# Side-chain recognition between a minibinder and a Clan AA aspartic protease

The target was a Clan AA aspartic protease from Bacteroidota.

Target sequence, possibly a single domain of the protein: MVTTIPFKILTIDAEGYHLTIKIRINGKFANVIIDTGASKTVFDLKKIEKYVTQKKFDKHEKLSTGLGSNKMKSQTTTLKKILIGDVEIINYTTVLLDLSHVNKSYELIGLSPIEGVLGSDILLKYKAVIDFEKKILKLKHKKAYSAAK

Starting minibinder sequence: NNNEMDLSGFPRPAQMALLRLYIRYSRFVIRYLKRRLAADPGNEEIRQTVEDMEAVLAEYERQYRALQ

Here is the predicted structure of the unmutated complex.
Amino acid sequence: MVTTIPFKILTIDAEGYHLTIKIRINGKFANVIIDTGASKTVFDLKKIEKYVTQKKFDKHEKLSTGLGSNKMKSQTTTLKKILIGDVEIINYTTVLLDLSHVNKSYELIGLSPIEGVLGSDILLKYKAVIDFEKKILKLKHKKAYSAAK
Amino acid sequence: NNNEMDLSGFPRPAQMALLRLYIRYSRFVIRYLKRRLAADPGNEEIRQTVEDMEAVLAEYERQYRALQ
Repeated sequence: MVTTIPFKILTIDAEGYHLTIKIRINGKFANVIIDTGASKTVFDLKKIEKYVTQKKFDKHEKLSTGLGSNKMKSQTTTLKKILIGDVEIINYTTVLLDLSHVNKSYELIGLSPIEGVLGSDILLKYKAVIDFEKKILKLKHKKAYSAAK
Repeated sequence: NNNEMDLSGFPRPAQMALLRLYIRYSRFVIRYLKRRLAADPGNEEIRQTVEDMEAVLAEYERQYRALQ
């Protein structure tokens, strides 16, 4: 089965374009960059708290993790559900990075902040096709039912 | 003490890949801001932001070189 997600092209200069899509993380919209040059999908360390803290606060323990160190490290967390078009990704363990300086600069120039970067790990798994002509991302996903009839 | 880029919990190749990502995105944004500043050279907020980001970028580049 194929799902299509429209993307926007942000042109900054002759050497740089960003492709952005809207996804859902735990039911809330998030703006992410499609980046084939990123080997892993990453989410912003600080912004992810809004998605997890609200859900965790309502139903589960805080996502205050884990090792108790007072020094901030790049961390991982598990996101309950990511929805990209019709693709549902359940219990995805993501890398967290601090993207605050990028987002501060985006805000200064009137651009929407990004919550993360959709990398090759997801793009390869779902056999992504980036269609620049139609400005859509295509993902293949499988609802394999046993033909038990 | 800036904790933004302590990647020591990841294997070295992963640390390098994550730093490369930060460096690429920082350079991208700095170039955009510098073009905006050239069109509005009296804009102190943009000027200060460029200076701050260049300092952060230099730190990322230093960390990347240290891992090579």

All structures and binding outcomes described here were predicted by computation, not measured in an assay.

## 1. F28Y

With F28Y in helix 1, the binder was predicted to bind about as well as the starting design, which remained the reference for comparison. Phe28 had rested against the target's Ile12, Gly16, Tyr17 and His18. Tyrosine kept Ile12 and Gly16 and added a hydrogen bond to the Gly16 backbone. The pose also shifted, creating contacts that included a salt bridge from binder Glu45 to target Lys104. Gains and losses may have balanced.

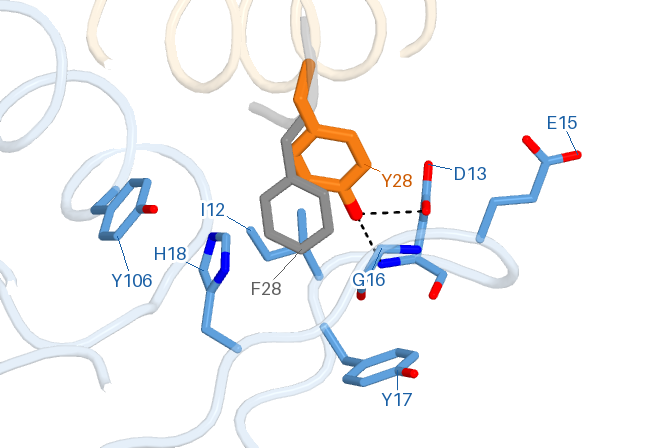
F28Y, with the old side chain in gray, the new one in orange, and target residues including Ile12, Gly16, Tyr17 and His18 in blue. Here and below, any dashes link polar atoms that lie close in one sampled model; only those that persist from model to model count as bonds in the text.

## 2. Y60Q

The helix 2 mutation Y60Q left predicted binding essentially unchanged and was not kept. The tyrosine ring had lain against target His101, whereas glutamine found no lasting partner. That ring contact apparently contributed little.

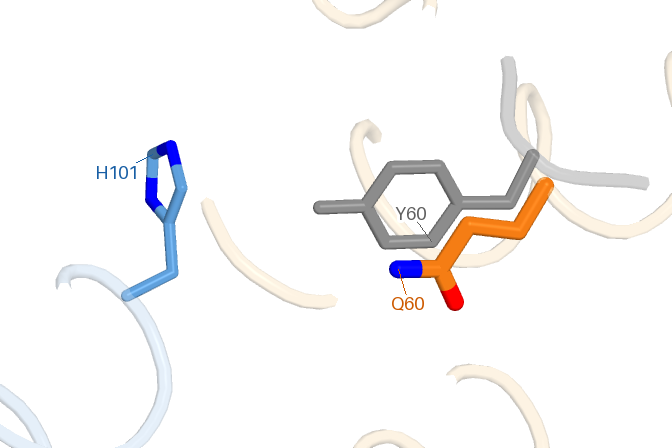
Y60Q shown with target His101.

## 3. F28L

A design carrying F28L was predicted to bind much like the reference and did not replace it. Leucine retained the target's Ile12 and His18 but gave up Gly16 and Tyr17. Together with F28Y, this suggested that position 28 could pack adequately with or without an aromatic ring.

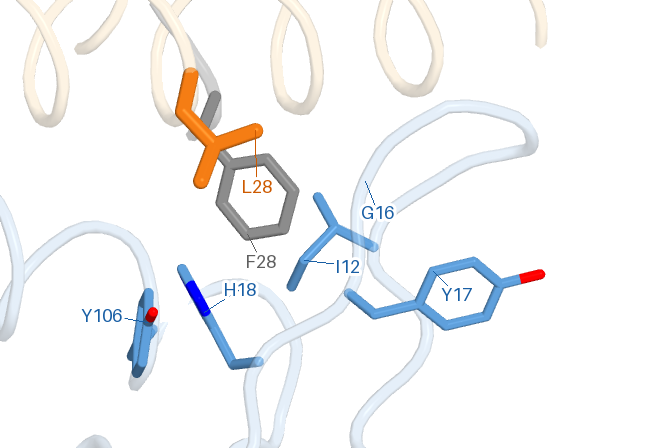
F28L among target Ile12, Gly16, Tyr17, His18 and Tyr106.

## 4. E45W

E45W, in helix 2, made no appreciable difference to predicted binding and was set aside. Tryptophan leaned on target Leu108, just as glutamate had. Binder Tyr25, Leu33 and Met53 gained contacts with target Val102, Ile109 and Ser105, respectively, while binder Thr49 lost Leu108. The much larger side chain itself reached no new partner, which may explain why its extra nonpolar surface brought no benefit.

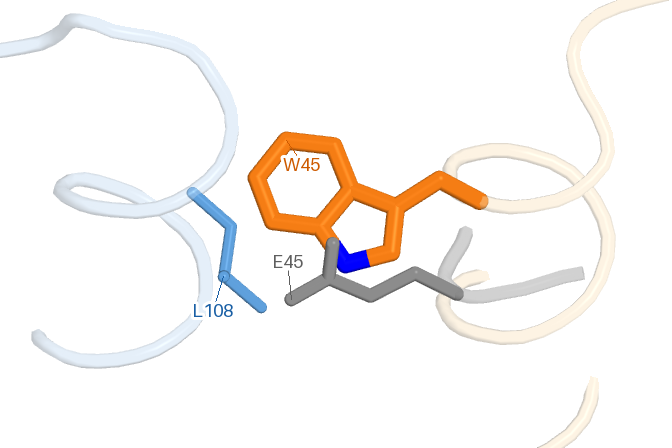
E45W beside target Leu108.

## 5. N3M

When N3M was introduced into the binder's N-terminal loop, predicted binding stayed level and the reference stood. Asn3 had made no persistent contact, and methionine only grazed the target's Asp98 and His101. So light a touch probably buried too little surface to matter.

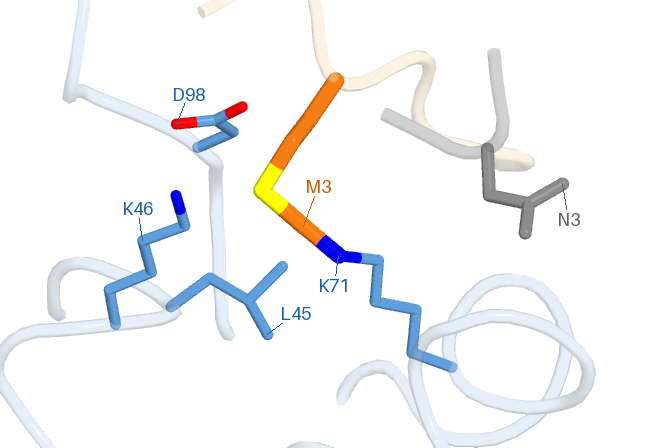
N3M with target Leu45, Lys46, Lys71 and Asp98, the old binder superimposed on the new pose.

## 6. V29K

The V29K design, altered in helix 1, was predicted to bind far worse and was discarded. Val29 had nestled against Ser105 and Tyr106 on a target helix. With lysine, the binder could not be placed reliably, so there were no new contacts to interpret. A plausible cause was the cost of stripping water from a charged group at a largely nonpolar site.

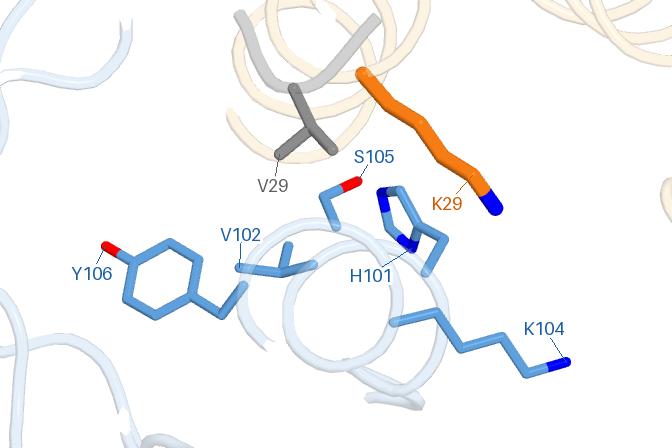
V29K with target His101, Val102, Lys104, Ser105 and Tyr106.

## 7. Y25H

Y25H, also in helix 1, gave a design predicted to bind on a par with the reference, which was retained. Tyr25 had contacted the target's Ile33, Asp35 and Val117 and formed a hydrogen bond to Asp35. Histidine preserved that bond and the packing against Ile33 and Val117, while binder Met53 gained target Ser105. Both side chains combine a flat ring with a hydrogen-bond donor, which probably let one stand in for the other.

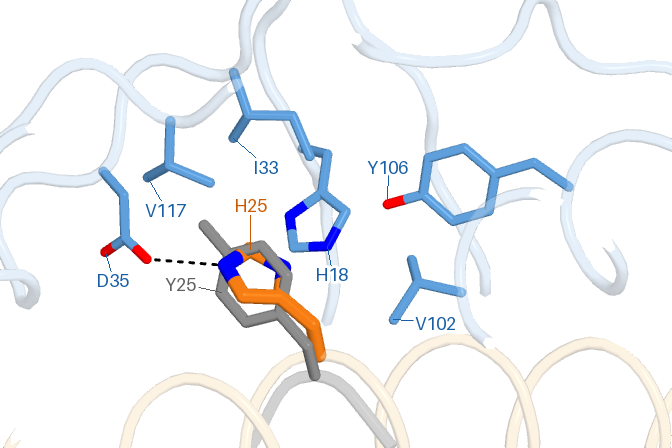
Y25H with target residues including Ile33, Asp35 and Val117.

## 8. L21F

Predicted binding hardly moved with the helix 1 mutation L21F, and it was not adopted. Leu21 had only brushed the target's Asp35, Ala38, Val42 and Leu97, whereas phenylalanine settled against Leu99 and Val117. However, binder Tyr25 exchanged target Val117 for Val102, and binder Leu18 lost target Val95. The larger ring seemed to redistribute the packing more than add to it.

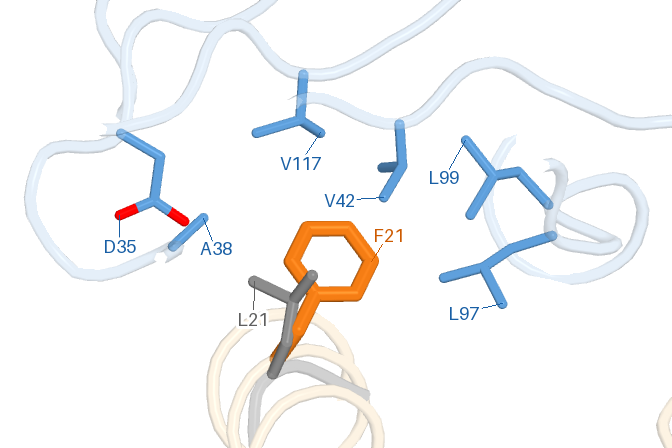
L21F with target Asp35, Ala38, Val42, Leu97, Leu99 and Val117.

## 9. N3K

The loop mutation N3K was neutral for predicted binding and was not carried forward. Like asparagine, lysine had no stable partner on the target, although binder Met53 gained a contact with target Ser105. Amide, nonpolar and positively charged side chains had now fared alike at position 3, consistent with a residue at the margin of the interface.

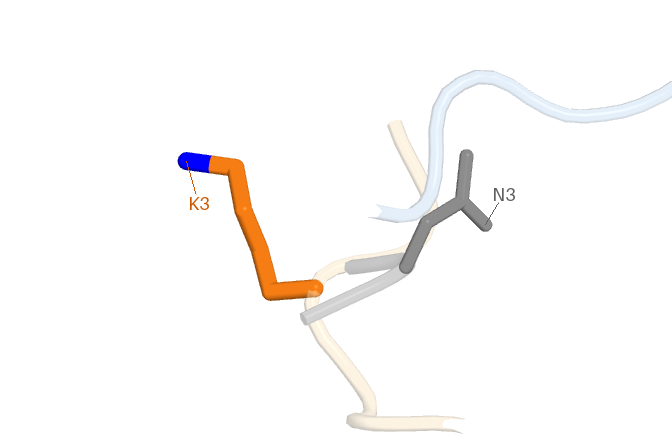
N3K with the old binder overlaid on the new pose and no target residue near enough to draw.

## 10. V29F

With V29F in helix 1, the design was predicted to bind far better, and it became the reference. Phenylalanine kept valine's contacts with the target's Ser105 and Tyr106 and extended to His18 and Val102, spanning a strand and a helix. The ring probably filled space that valine had left open, without the charge that lysine had brought.

Elsewhere, binder Leu21, Tyr25 and Tyr32 gained target Ala38, Val102 and Asp13, respectively. Binder Leu18 and Tyr22 both lost target Leu97, and Tyr22 gave up its hydrogen bond to the backbone of target Asp98. These losses were apparently outweighed.

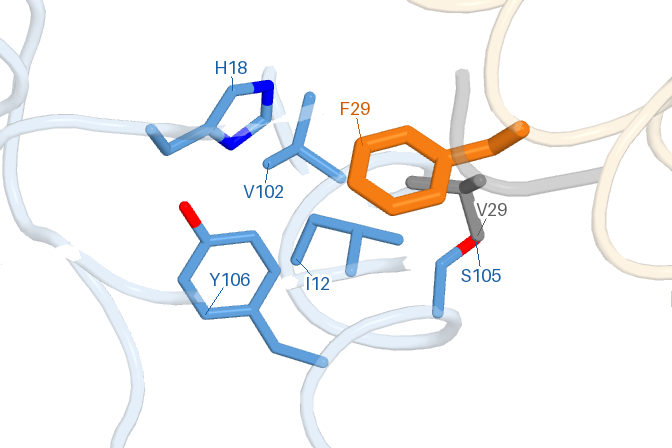
V29F among target Ile12, His18, Val102, Ser105 and Tyr106.

## 11. E4V

Added to the V29F reference, the loop mutation E4V left predicted binding about the same and was dropped. Glu4 had lacked a consistent contact, while Val4 formed a main-chain hydrogen bond with the backbone of target Met72. Binder Asp6 also gained a backbone hydrogen bond to target Ser74. Such bonds replace others made with water and can restrict a flexible loop, which may explain the lack of net gain.

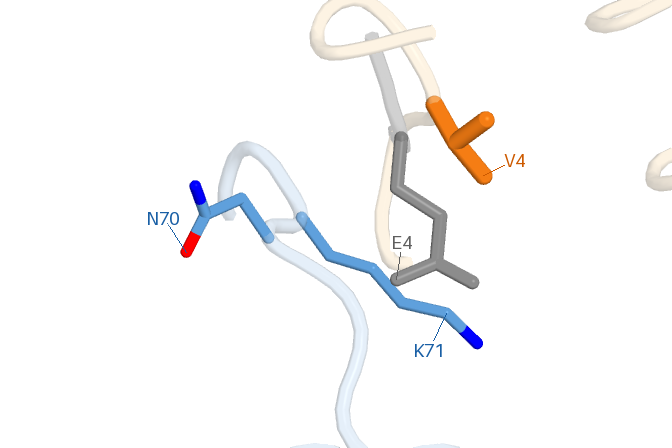
E4V with target Asn70 and Lys71, the old binder superimposed on the new pose.

## 12. F29E

F29E produced a design predicted to bind far worse, so Phe29 stayed. Glutamate still touched the target's Val102 and Ser105, and even formed a hydrogen bond to Ser105, but it lost His18 and Tyr106. Binder Tyr22 recovered its contacts with target Leu97 and Asp98 without making up the difference. Since charges of both signs had fared badly at position 29, the site appeared to favor nonpolar bulk.

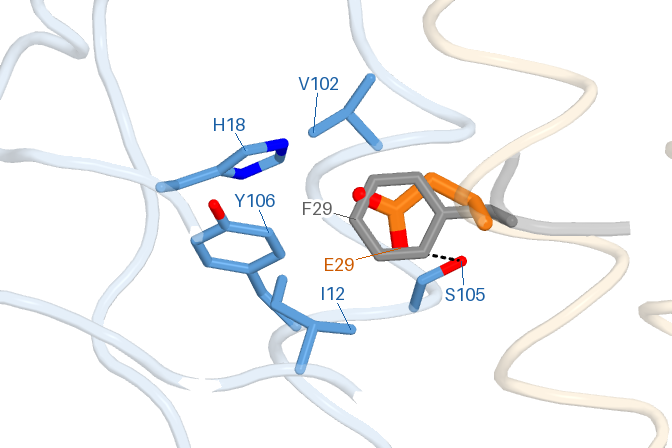
F29E among target Ile12, His18, Val102, Ser105 and Tyr106.

## 13. F10V

The F10V design, changed in the loop before helix 1, was predicted to bind worse and was rejected. Phe10 had covered Gln75, Thr76 and Val95 on the target's strands, whereas valine maintained no contact with the target. Being hydrophobic was apparently not enough here, and the side chain probably also needed the reach of the ring.

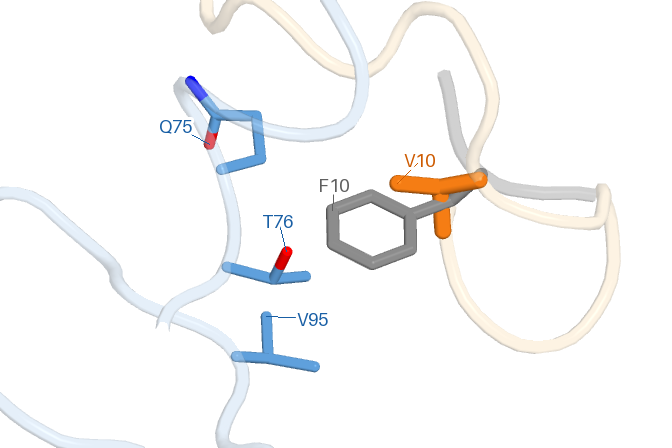
F10V with target Gln75, Thr76 and Val95.

## 14. Y32V

After Y32V in helix 1, the binder was predicted to bind better, and this design, which also carried V29F, became the reference. Tyr32 had lain against the target's Ile12, Asp13 and Ile109, and valine kept only Ile12 and Asp13. Meanwhile, binder Arg36 took up the contact with Ile109, and binder Ile46 reached target Leu108. Removing the bulky ring may have let these residues settle against the end of the target helix.

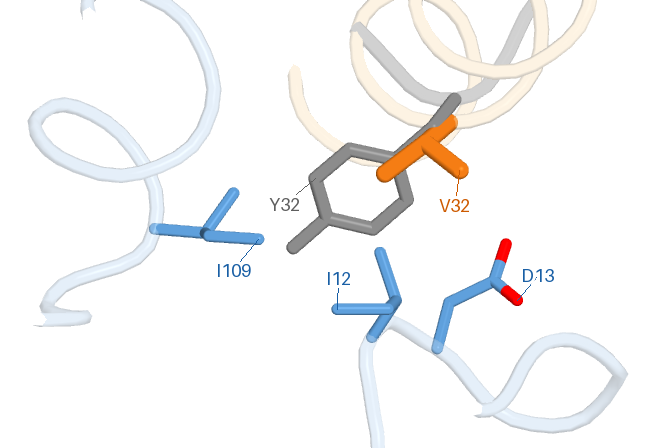
Y32V beside target Ile12, Asp13 and Ile109.

## 15. L7S

L7S, in the N-terminal loop, had no clear effect on predicted binding and was not retained. Leu7 had merely skimmed the target's Gln75 and Leu97, and serine held no contact. Other residues traded partners: binder Phe10 gained target Ser74, for example, while binder Met5 lost target Leu97 and Asp98. Unlike Phe10, this hydrophobic loop residue did not appear to be an anchor.

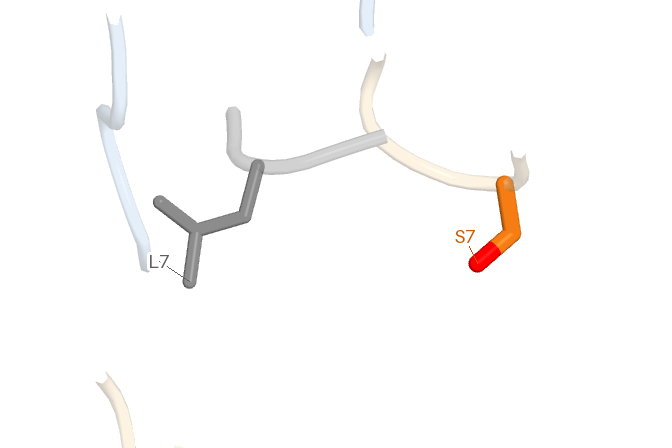
L7S with the old binder overlaid on the new pose and no target residue within drawing range.

## 16. D6S

A design with D6S in the same loop was predicted to bind neither better nor worse, leaving the reference in place. Asp6 had packed against target Lys71, formed a salt bridge with it, and made a backbone hydrogen bond to target Gln75. Serine kept none of these, and binder Met5 lost target Asp98. Ion pairs exposed to water often yield little net energy, which may have been the case here.

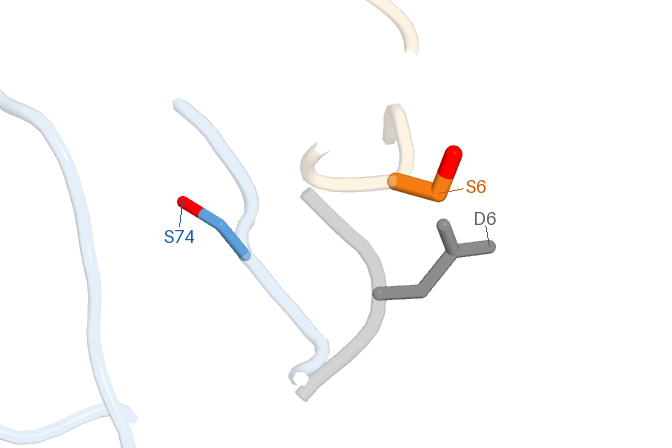
D6S with target Ser74, the old binder superimposed on the new pose.

## 17. G9I

With the loop mutation G9I, predicted binding was similar to that of the reference, and glycine was kept. Gly9 had not engaged the target in any lasting way. Isoleucine reached target Gln75, but binder Asp6 stopped packing against target Lys71. One peripheral contact seemed to have been exchanged for another.

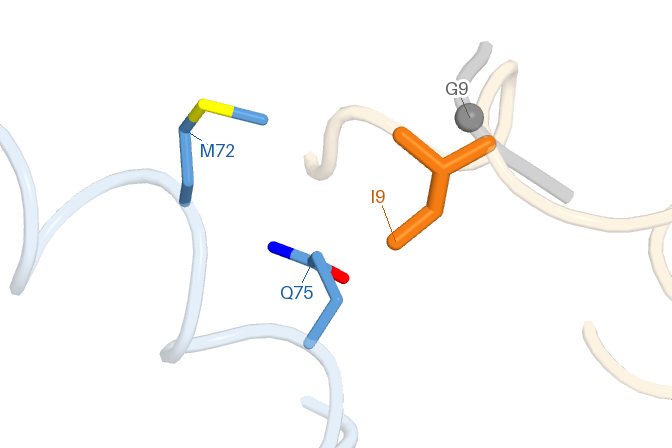
G9I with target Met72 and Gln75.

## 18. S26Y

The helix 1 mutation S26Y yielded a design predicted to bind better, and it joined V29F and Y32V in the reference. Ser26 had been in only marginal contact with target His101, whereas tyrosine both packed against it and formed a hydrogen bond to it. A ring bearing a hydroxyl suits histidine, which is itself both aromatic and polar.

The binder's loop contacts changed too: Glu4 formed a salt bridge with target Lys71, and the backbones of Glu4 and Asp6 bonded to that of target Met72. Binder Phe10, Leu21 and Tyr22 lost target Gln75, Leu97 and His101, respectively. The gain may therefore have reflected more than the new ring contact alone.

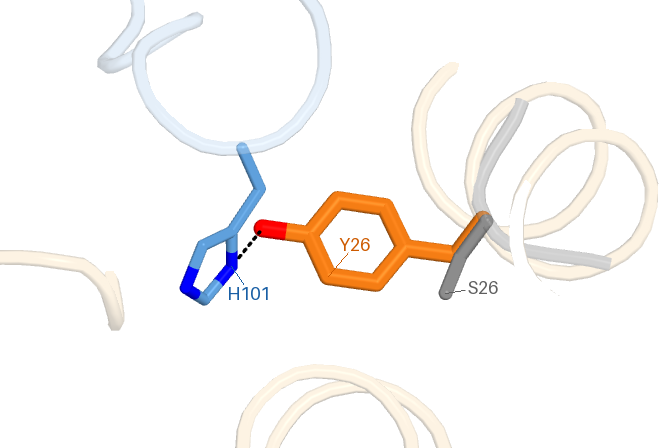
S26Y beside target His101.

## 19. R36E

Reversing a charge in helix 1 with R36E left predicted binding about where it was, and the reference was unchanged. Arg36 had formed a salt bridge with target Asp13 and rested on target Ile109. Glutamate kept the Ile109 contact, and binder Arg35 took over the bridge to Asp13, which probably cushioned the change. Binder Phe28 and Arg31 ceased packing against target Glu15, and binder Glu4 lost its backbone bond to target Met72, at no evident cost.

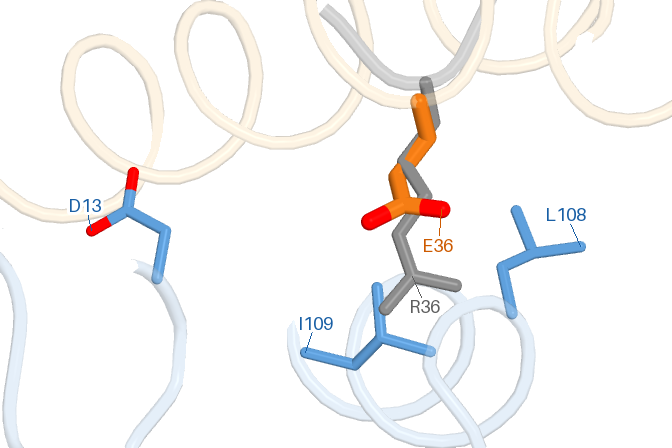
R36E with target Asp13, Leu108 and Ile109.

## The final design

The best design overall was design 18, which combined S26Y, V29F and Y32V. It was predicted to bind far better than the starting design, and its interface was modelled with confidence.

Final sequence: NNNEMDLSGFPRPAQMALLRLYIRYYRFFIRVLKRRLAADPGNEEIRQTVEDMEAVLAEYERQYRALQ

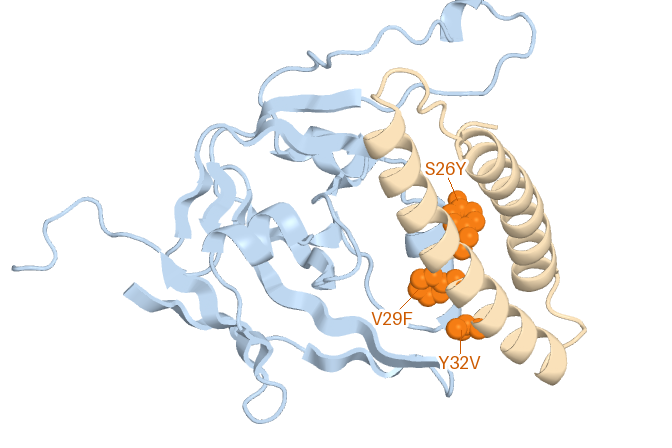
The whole final complex, with the target in pale blue, the binder in pale orange, and the side chains that differ from the start as orange spheres.

## What the target favored in a binder

The predictions placed most of the interface on binder helix 1. Above all, they favored a large nonpolar side chain at position 29, where phenylalanine met the target's His18, Val102, Ser105 and Tyr106. They also preferred tyrosine to serine at position 26, against target His101, and compact valine to tyrosine at position 32, beside target Ile12. In the preceding loop, they favored keeping Phe10, whose ring reached target Thr76 and Val95.

Other contact positions allowed some choice. Position 25 accepted either tyrosine or histidine as a hydrogen-bonding ring for target Asp35, and position 28 accepted phenylalanine, tyrosine or leucine against target Ile12. In the final model, binder Arg24, Arg31, Arg35 and Arg36 paired with the target's acidic Asp35, Glu15 and Asp13, although Arg36, the only one varied, was replaceable.

The changes to avoid, according to the predictions, were a charge of either sign at position 29 and a shortened side chain at position 10. The mutations tried elsewhere in the N-terminal loop and in helix 2 made little difference, even when they added contacts. Predicted binding responded most to the size and polarity of a few side chains that fitted directly against the target.